A glutamate flanked by two threonines sat on a strand at the heart of this site on the regulatory protein AsnC. To one side lay a patch of leucines and isoleucines, and to the other a more polar stretch with two glutamines and a lysine.

Target sequence: MAEIYQIDNLDRGILNALMENARTPYAELAKNFSVSPGTIHVRVEKMKQAGIITGTRVDIDPKQLGYDVCCFIGIILKSAKDYPSALKKLENLEEVVEAYYTTGHYSVFIKVMCRSIDALQQVLINKIQTIDEIQSTETLISLQNPIMRTITP

The starting minibinder, 91 residues long: GEEEELFEEILERYERAFDNLLKEFGEINKERAERAREEFDRYVEKVRRAFKEGSGYSLKKTDKILKLLLREVARNAKRLKKRLEEERKKQ

Here is the predicted structure of the unmutated complex.
């Protein structure tokens, strides 16, 4: 059984620095936090093994790539037992970029990104609403995405 | 101005279409029709505010979005009606 790794102020500082620039050299971190580069290496490895650091990737702005439409779709399934098969089908749709199994009115809440409203309509009609497990969909068009960040450790 | 008047005409047309569709939907499932009404009203209010502030979608994009939402509600209602008819036959 895995325990939650408890991070300290040094770990927090390392995380914040790497979240700002994942290519920050360990020697620079060591200098900034007044520790050895070996200490930085050990702490980063511990956080990776604990699953706190899962990888790196570039940040992009989808609008600059022509993805002008973002929406959220609340999905009501015909039955709760249909979730695994419905999820599998949703995973195959490249336009679905996030999916959440939620409490409340919806069974699944997904985020969809498309290049246009016409493209969204085609995805909805031909890809999502053809999934037999889905009873209904309720589409919320995103008008603005003013906050887009992750937590502060 | 003339653009503002055309914008309101588009909204009023879709509000009337939603009213008619939601009355029919309410004959099938009142609770779902009322929720669909609330979601549509909130969307329309946000669209009006964005237009007034100069940050809204074009008239053409607004028309496409409202058409998409109307079609979705109609399809939800059709699926519910089919499901209820199938359940009645099993009884």
């Amino acid at each position: 059984m895995a325990e939650i790794y408890q991070i300290d102020n040094l770990d927090r500082g390392i995380l914040n620095a790497l979240m700002e620039n994942a290519r920050t050299p360990y020697a620079e971190l060591a200098k900034n936090f007044s520790v050895s580069p070996g200490t930085i290496h050990v702490r980063v490895e511990k956080m990776k093994q604990a699953g706190i650091i899962t990888g790196t990737r570039v940040d992009i702005d989808p609008k600059q790539l022509g993805y002008d439409v973002c929406c959220f779709i609340g999905i009501i399934l015909k039955s709760a037992k249909d979730y695994p098969s419905a999820l599998k089908k949703l995973e195959n749709l490249e336009e679905v970029v996030e999916a959440y199994y939620t409490t409340g009115h919806y069974s699944v809440f997904i985020k969809v990104m498309c290049r246009s409203i016409d493209a969204l309509q085609q995805v909805l009609i031909n890809k999502i609403q053809t999934i037999d497990e889905i009873q209904s969909t309720e589409t919320l068009i995103s008008l603005q995405n003013p906050i887009m960040r992750t937590i502060t450790p | 101005g003339e653009e503002e008047e055309l914008f309101e005409e588009i909204l009023e047309r879709y509000e009337r279409a939603f009213d008619n569709l939601l009355k029919e939907f309410g004959e099938i499932n009142k609770e779902r029709a009322e929720r669909a009404r609330e979601e549509f009203d909130r969307y329309v209010e946000k669209v009006r505010r964005a237009f007034k502030e100069g940050s809204g979608y074009s008239l053409k994009k607004t028309d496409k979005i409202l058409k998409l939402l109307l079609r979705e509600v109609a399809r939800n209602a059709k699926r519910l009606k089919k499901r209820l008819e199938e359940e009645r036959k099993k009884q």

All structures and changes in binding described here were predicted by computation, and none was observed experimentally.

The binder's third helix made most of the interface. Its I65 and L68 covered the hydrophobic patch, E72 and N76 met the target strand around E138, and R75, R79 and R83 reached the polar end. Each design was made from the best one so far, the template.

## Design 1: E39H

Binder E39, on the second helix, only grazed target L140. Replacing it with histidine gave a gain in predicted affinity. H39 lay against L140 and hydrogen-bonded to the backbone of target T139, so a ring able to do both probably suited this spot better than a carboxylate. E39H was carried forward.

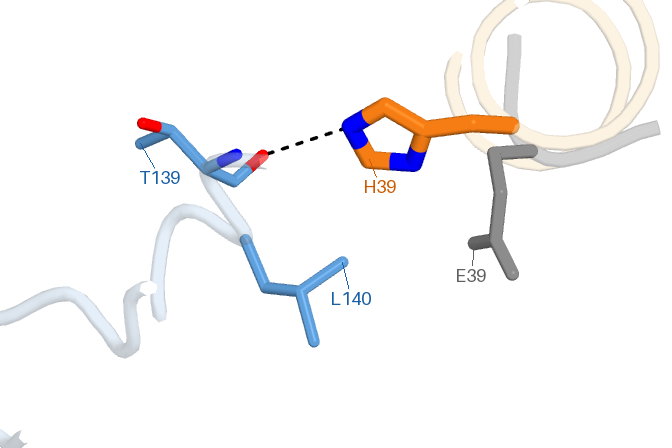
E39H beside target T139 and L140, with the old side chain in gray, the new one in orange and target residues in blue. Each close-up shows one of several predicted models, with close polar atoms joined by dashes; a bond that most other predictions lack is treated as absent in the text.

## Design 2: R79I

Binder R79 rested against target Q129 and hydrogen-bonded to its backbone. The R79I variant was expected to bind about as well as the template. I79 leaned on target Q135 instead, and binder R75 lost its hydrogen bond to Q129. The new packing may have offset the lost bonds, and the template stayed unchanged.

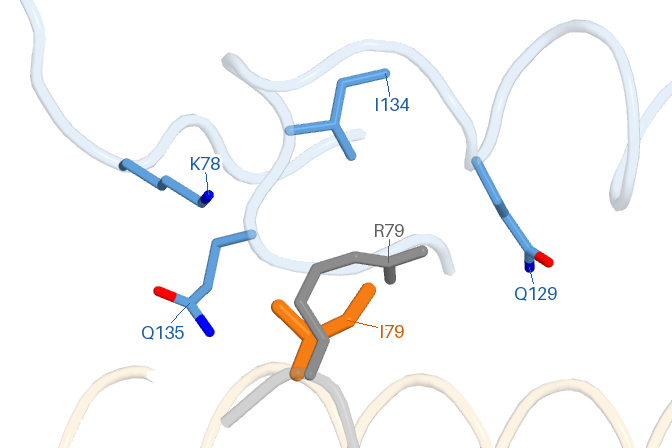
R79I with target K78, Q129, I134 and Q135.

## Design 3: R32W

Binder R32, on the second helix, brushed target I76, Q135 and S136. Under R32W, computed affinity held steady. The tryptophan found no lasting contact, though binder K61 now touched target I117. Position 32 seemed too peripheral for extra bulk to help, and the edit was dropped.

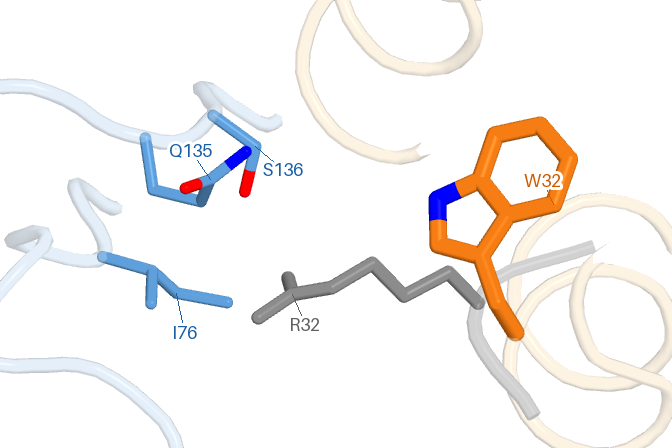
R32W with target I76, Q135 and S136.

## Design 4: R83F

Binder R83 lay against target K78 and hydrogen-bonded to target Q135. Phenylalanine here left predicted affinity about level. The ring touched both residues, perhaps making up in packing what it lost in hydrogen bonding. The template kept R83.

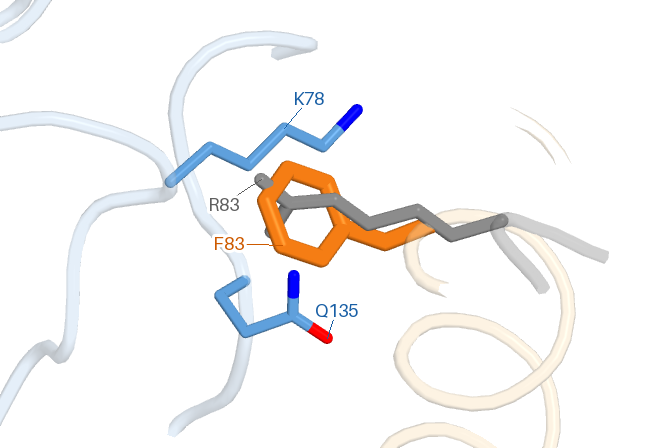
R83F beside target K78 and Q135.

## Design 5: E72L

Binder E72 contacted target L124, T137, E138 and T139, hydrogen-bonding to both threonines and to the T139 backbone. The E72L variant was predicted to bind far less tightly than the template, and no reliable bound arrangement emerged. Leucine cannot accept hydrogen bonds, which probably left the strand's polar groups without a partner. E72 stayed.

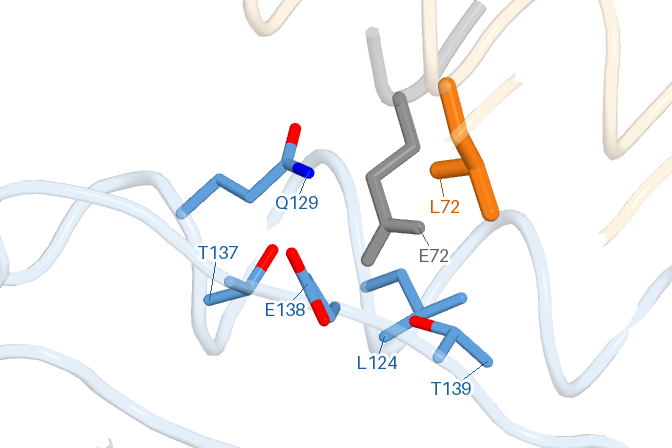
E72L with target L124, Q129 and T137 to T139.

## Design 6: R35E, Y57H and N76Q

Binder R35 hydrogen-bonded to target H105, and Y57, in a binder loop, rested on target L143. Binder N76 touched target S136 and bonded to the backbone of target T137. Under R35E, Y57H and N76Q together, modelled affinity fell sharply, and the binder could not be placed with confidence. The reversed charge, the smaller ring or the longer amide could each have been responsible. None was kept.

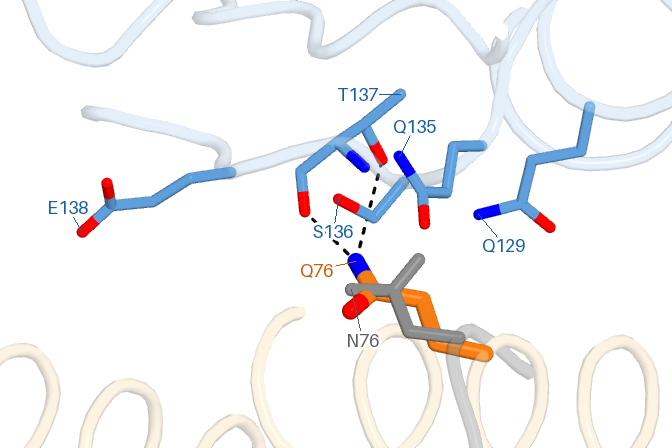
N76Q with target Q129 and Q135 to E138.

## Design 7: Y57W

Binder Y57, resting on target L143, became tryptophan. The prediction was parity with the template. W57 touched the same leucine and nothing new, so the larger ring apparently had little more to offer. The tyrosine stayed.

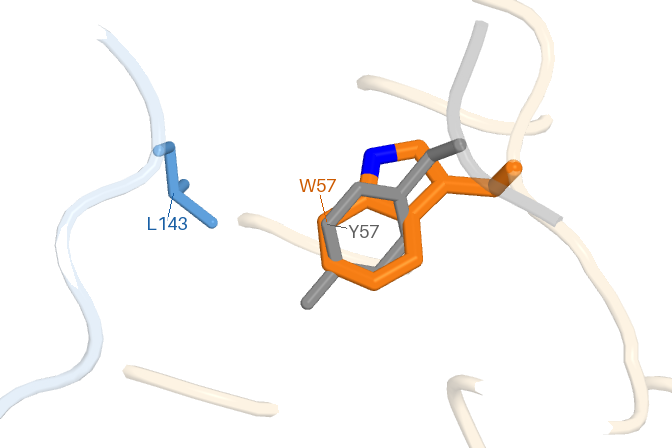
Y57W beside target L143.

## Design 8: E72R

Arginine replaced binder E72, the hydrogen-bond partner of target T137 and T139. This variant was expected to bind much more weakly than the template, and it had no convincing position on the target. Arginine is longer, positive and a hydrogen-bond donor, probably a poor match where the strand had engaged an acceptor. The edit was discarded.

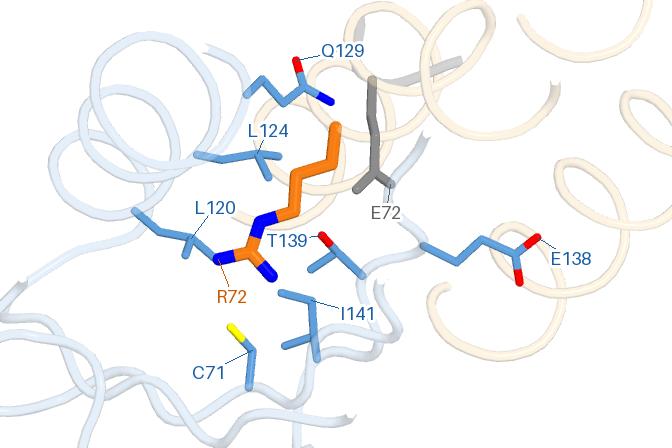
E72R laid onto the earlier design's pose, with target residues including L124, E138, T139 and I141.

## Design 9: R75F

Binder R75 lay against target I125 and hydrogen-bonded to target Q129. Under R75F, predicted affinity rose substantially. F75 packed against Q129, while binder H39 lost its bond to target T139, binder E72 lost contact with target L124, and binder R83 stopped packing against target K78.

An aromatic face can cover a glutamine side chain and is cheaper to remove from water than a charged group. That may have helped, though the contacts alone did not explain so large a gain. R75F joined E39H in the template.

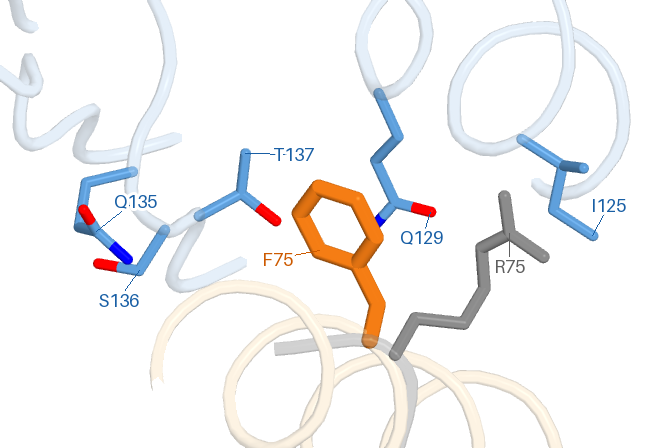
R75F with target I125, Q129 and Q135 to T137.

## Design 10: R79M

Binder R79 now hydrogen-bonded to the backbones of target Q129, I131 and I134, but sat near the like charge of target K78. Methionine gave essentially the same computed affinity. M79 made a backbone hydrogen bond with target Q135, and relief from repulsion may have balanced the lost bonds. The template did not change.

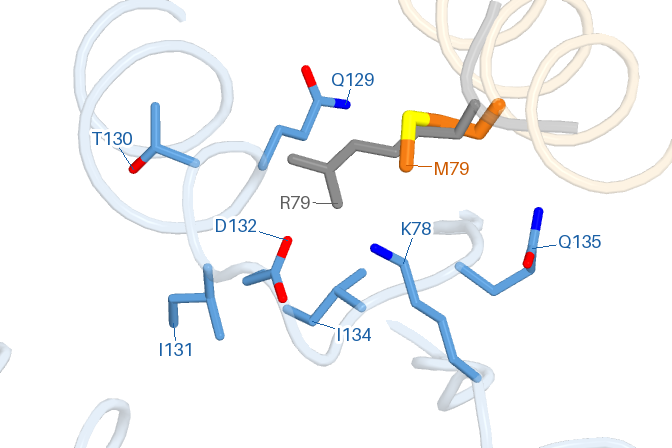
R79M with target residues including K78, Q129, I131, I134 and Q135.

## Design 11: R32K, F75Y and R79M

Binder R32 skimmed target I76, Q135 and S136, binder F75 covered target Q129, and binder R79 held the target backbone near target K78. With lysine, tyrosine and methionine in their respective places, the design was predicted to bind more tightly than the template.

K32 had no persistent contact, Y75 still covered Q129, and M79 again made its backbone bond with Q135. R79M alone had been neutral, so the gain presumably involved the other edits or the combination, but the contacts did not show how. All three were carried forward.

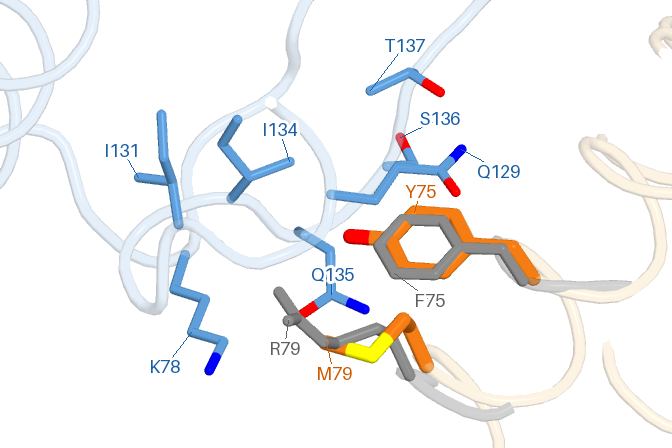
R79M and F75Y with target residues including K78, Q129 and Q135.

## Design 12: S55R

Binder S55 sat in a loop with no stable target contact. Under S55R, modelled affinity held steady. The arginine found no partner either, probably being too far away. Binder H39, Y57 and K61 regained contacts with target T139, L143 and I117, respectively, to no evident benefit, and S55 stayed.

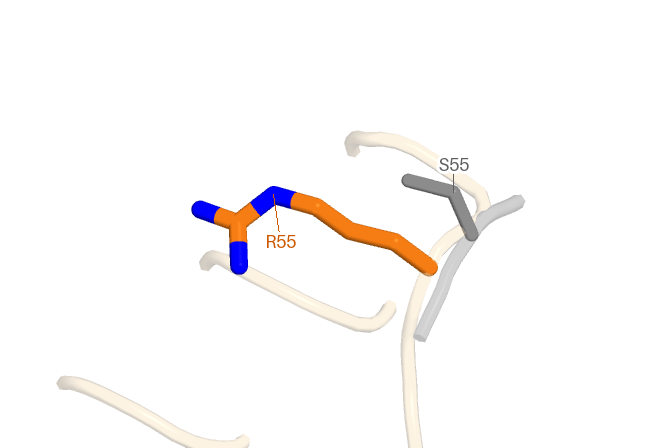
S55R, with no target residue near enough to be drawn.

## Design 13: R35Y, A36G and Y75F

Binder R35 lay against target H105, hydrogen-bonded to target Y106 and formed a salt bridge with target E138. Binder A36 had no regular contact, and binder Y75 covered target Q129. Combining R35Y, A36G and Y75F gave a loss in predicted affinity.

Y35 only packed against E138, G36 made no contact, and F75 stayed on Q129. Binder K32 took up a salt bridge with E138, and binder M79 settled against target Q135. Losing the arginine's network may have hurt, as may placing glycine in a helix, but neither was tested alone. The edits were dropped.

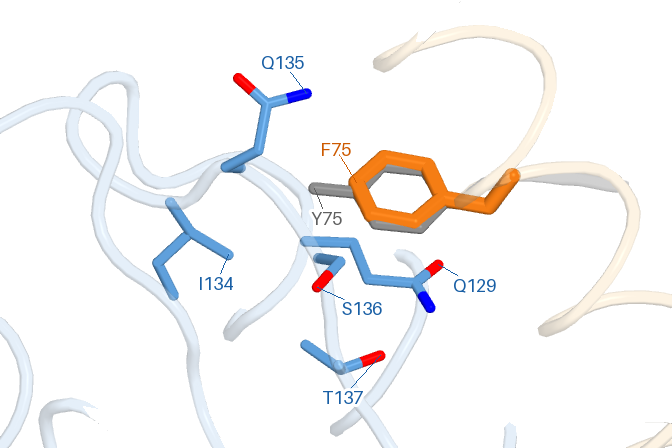
Y75F with target Q129 and I134 to T137.

## Design 14: E72D

Binder E72, lying along target T137 to T139 and bonded to both threonines, was shortened to aspartate. The variant was expected to bind far less tightly than the template.

D72 kept those hydrogen bonds and added one to target Q129, but no longer packed along the strand. Binder Y75 picked up target S136, while binder R83 lost its bond to the backbone of target K78. Charge alone was apparently insufficient, and glutamate's extra methylene probably supplied the reach for a close fit. E72 was retained.

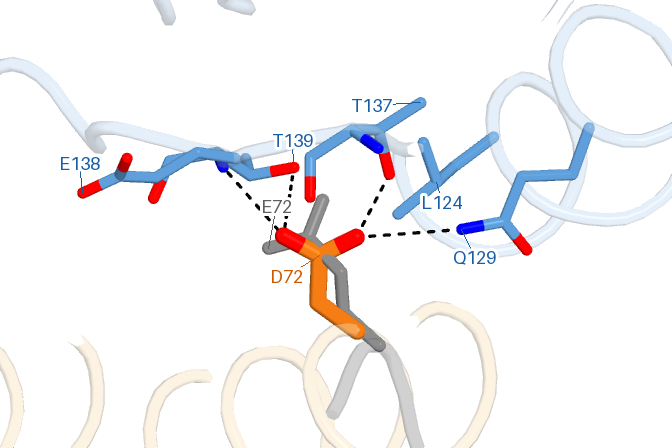
E72D with target L124, Q129 and T137 to T139.

## Design 15: S55R, K61R and Y75F

Binder S55 was clear of the target, binder K61 grazed target I117, and binder Y75 covered target Q129. Under S55R, K61R and Y75F, computed affinity hardly moved. R55 remained unengaged, R61 only skimmed target D68, V69, I117, I141 and S142, and F75 preserved the ring contact. Such glancing additions probably counted for little, and the template stood.

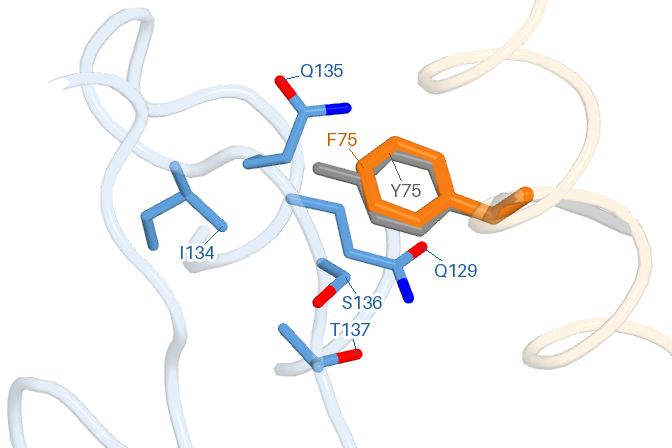
Y75F beside target Q129, I134, Q135, S136 and T137.

## Design 16: K61R, Y75F and R83K

K61R and Y75F, near target I117 and Q129 respectively, were combined with R83K. Binder R83 had hydrogen-bonded to target Q135 and the backbone of target K78. Predicted affinity matched the template's. R61 again made only fleeting contacts, F75 covered Q129, and K83 touched Q135 without either hydrogen bond. As with R83F, those bonds looked dispensable. The edits were not adopted.

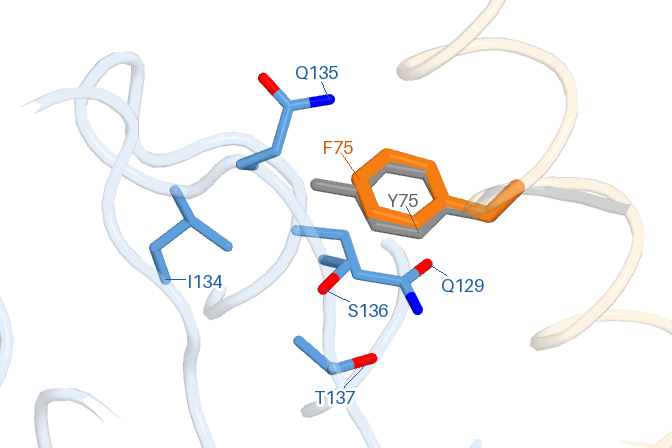
Y75F with target Q129 and the stretch from I134 to T137.

## What the target wanted

The best design overall was design 11, carrying R32K, E39H, R75Y and R79M relative to the start. It was predicted to bind far more tightly than the starting binder, with a confidently modelled interface.

Final sequence: GEEEELFEEILERYERAFDNLLKEFGEINKEKAERAREHFDRYVEKVRRAFKEGSGYSLKKTDKILKLLLREVAYNAKMLKKRLEEERKKQ

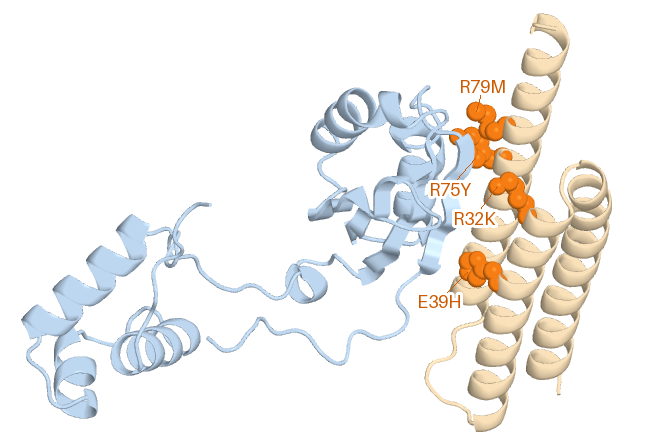
The whole final complex, with the target in pale blue, the binder in pale orange and side chains that differ from the start as orange spheres.

Above all, the predictions favored glutamate at binder position 72, lying along the target strand and hydrogen-bonding to T137 and T139. They also favored an aromatic ring at 75 against target Q129, with no clear preference between phenylalanine and tyrosine. Histidine was preferred to glutamate at 39, although its contacts did not persist in the final model.

Binder I65 and L68 covered target I117, L120, L124 and I141, and binder K64 paired with target D118, but these positions were never varied. Binder R35, bridging to target E138, and binder N76, bonded to the backbone of target T137, looked worth keeping, though both were changed only alongside other edits. Binder positions 32, 55, 57, 61, 79 and 83 each tolerated at least one substitution.

The predictions argued most strongly against making position 72 hydrophobic, positive or even slightly shorter. They also disfavored both combinations that removed R35, and gave no reward for larger side chains at the rim of the interface.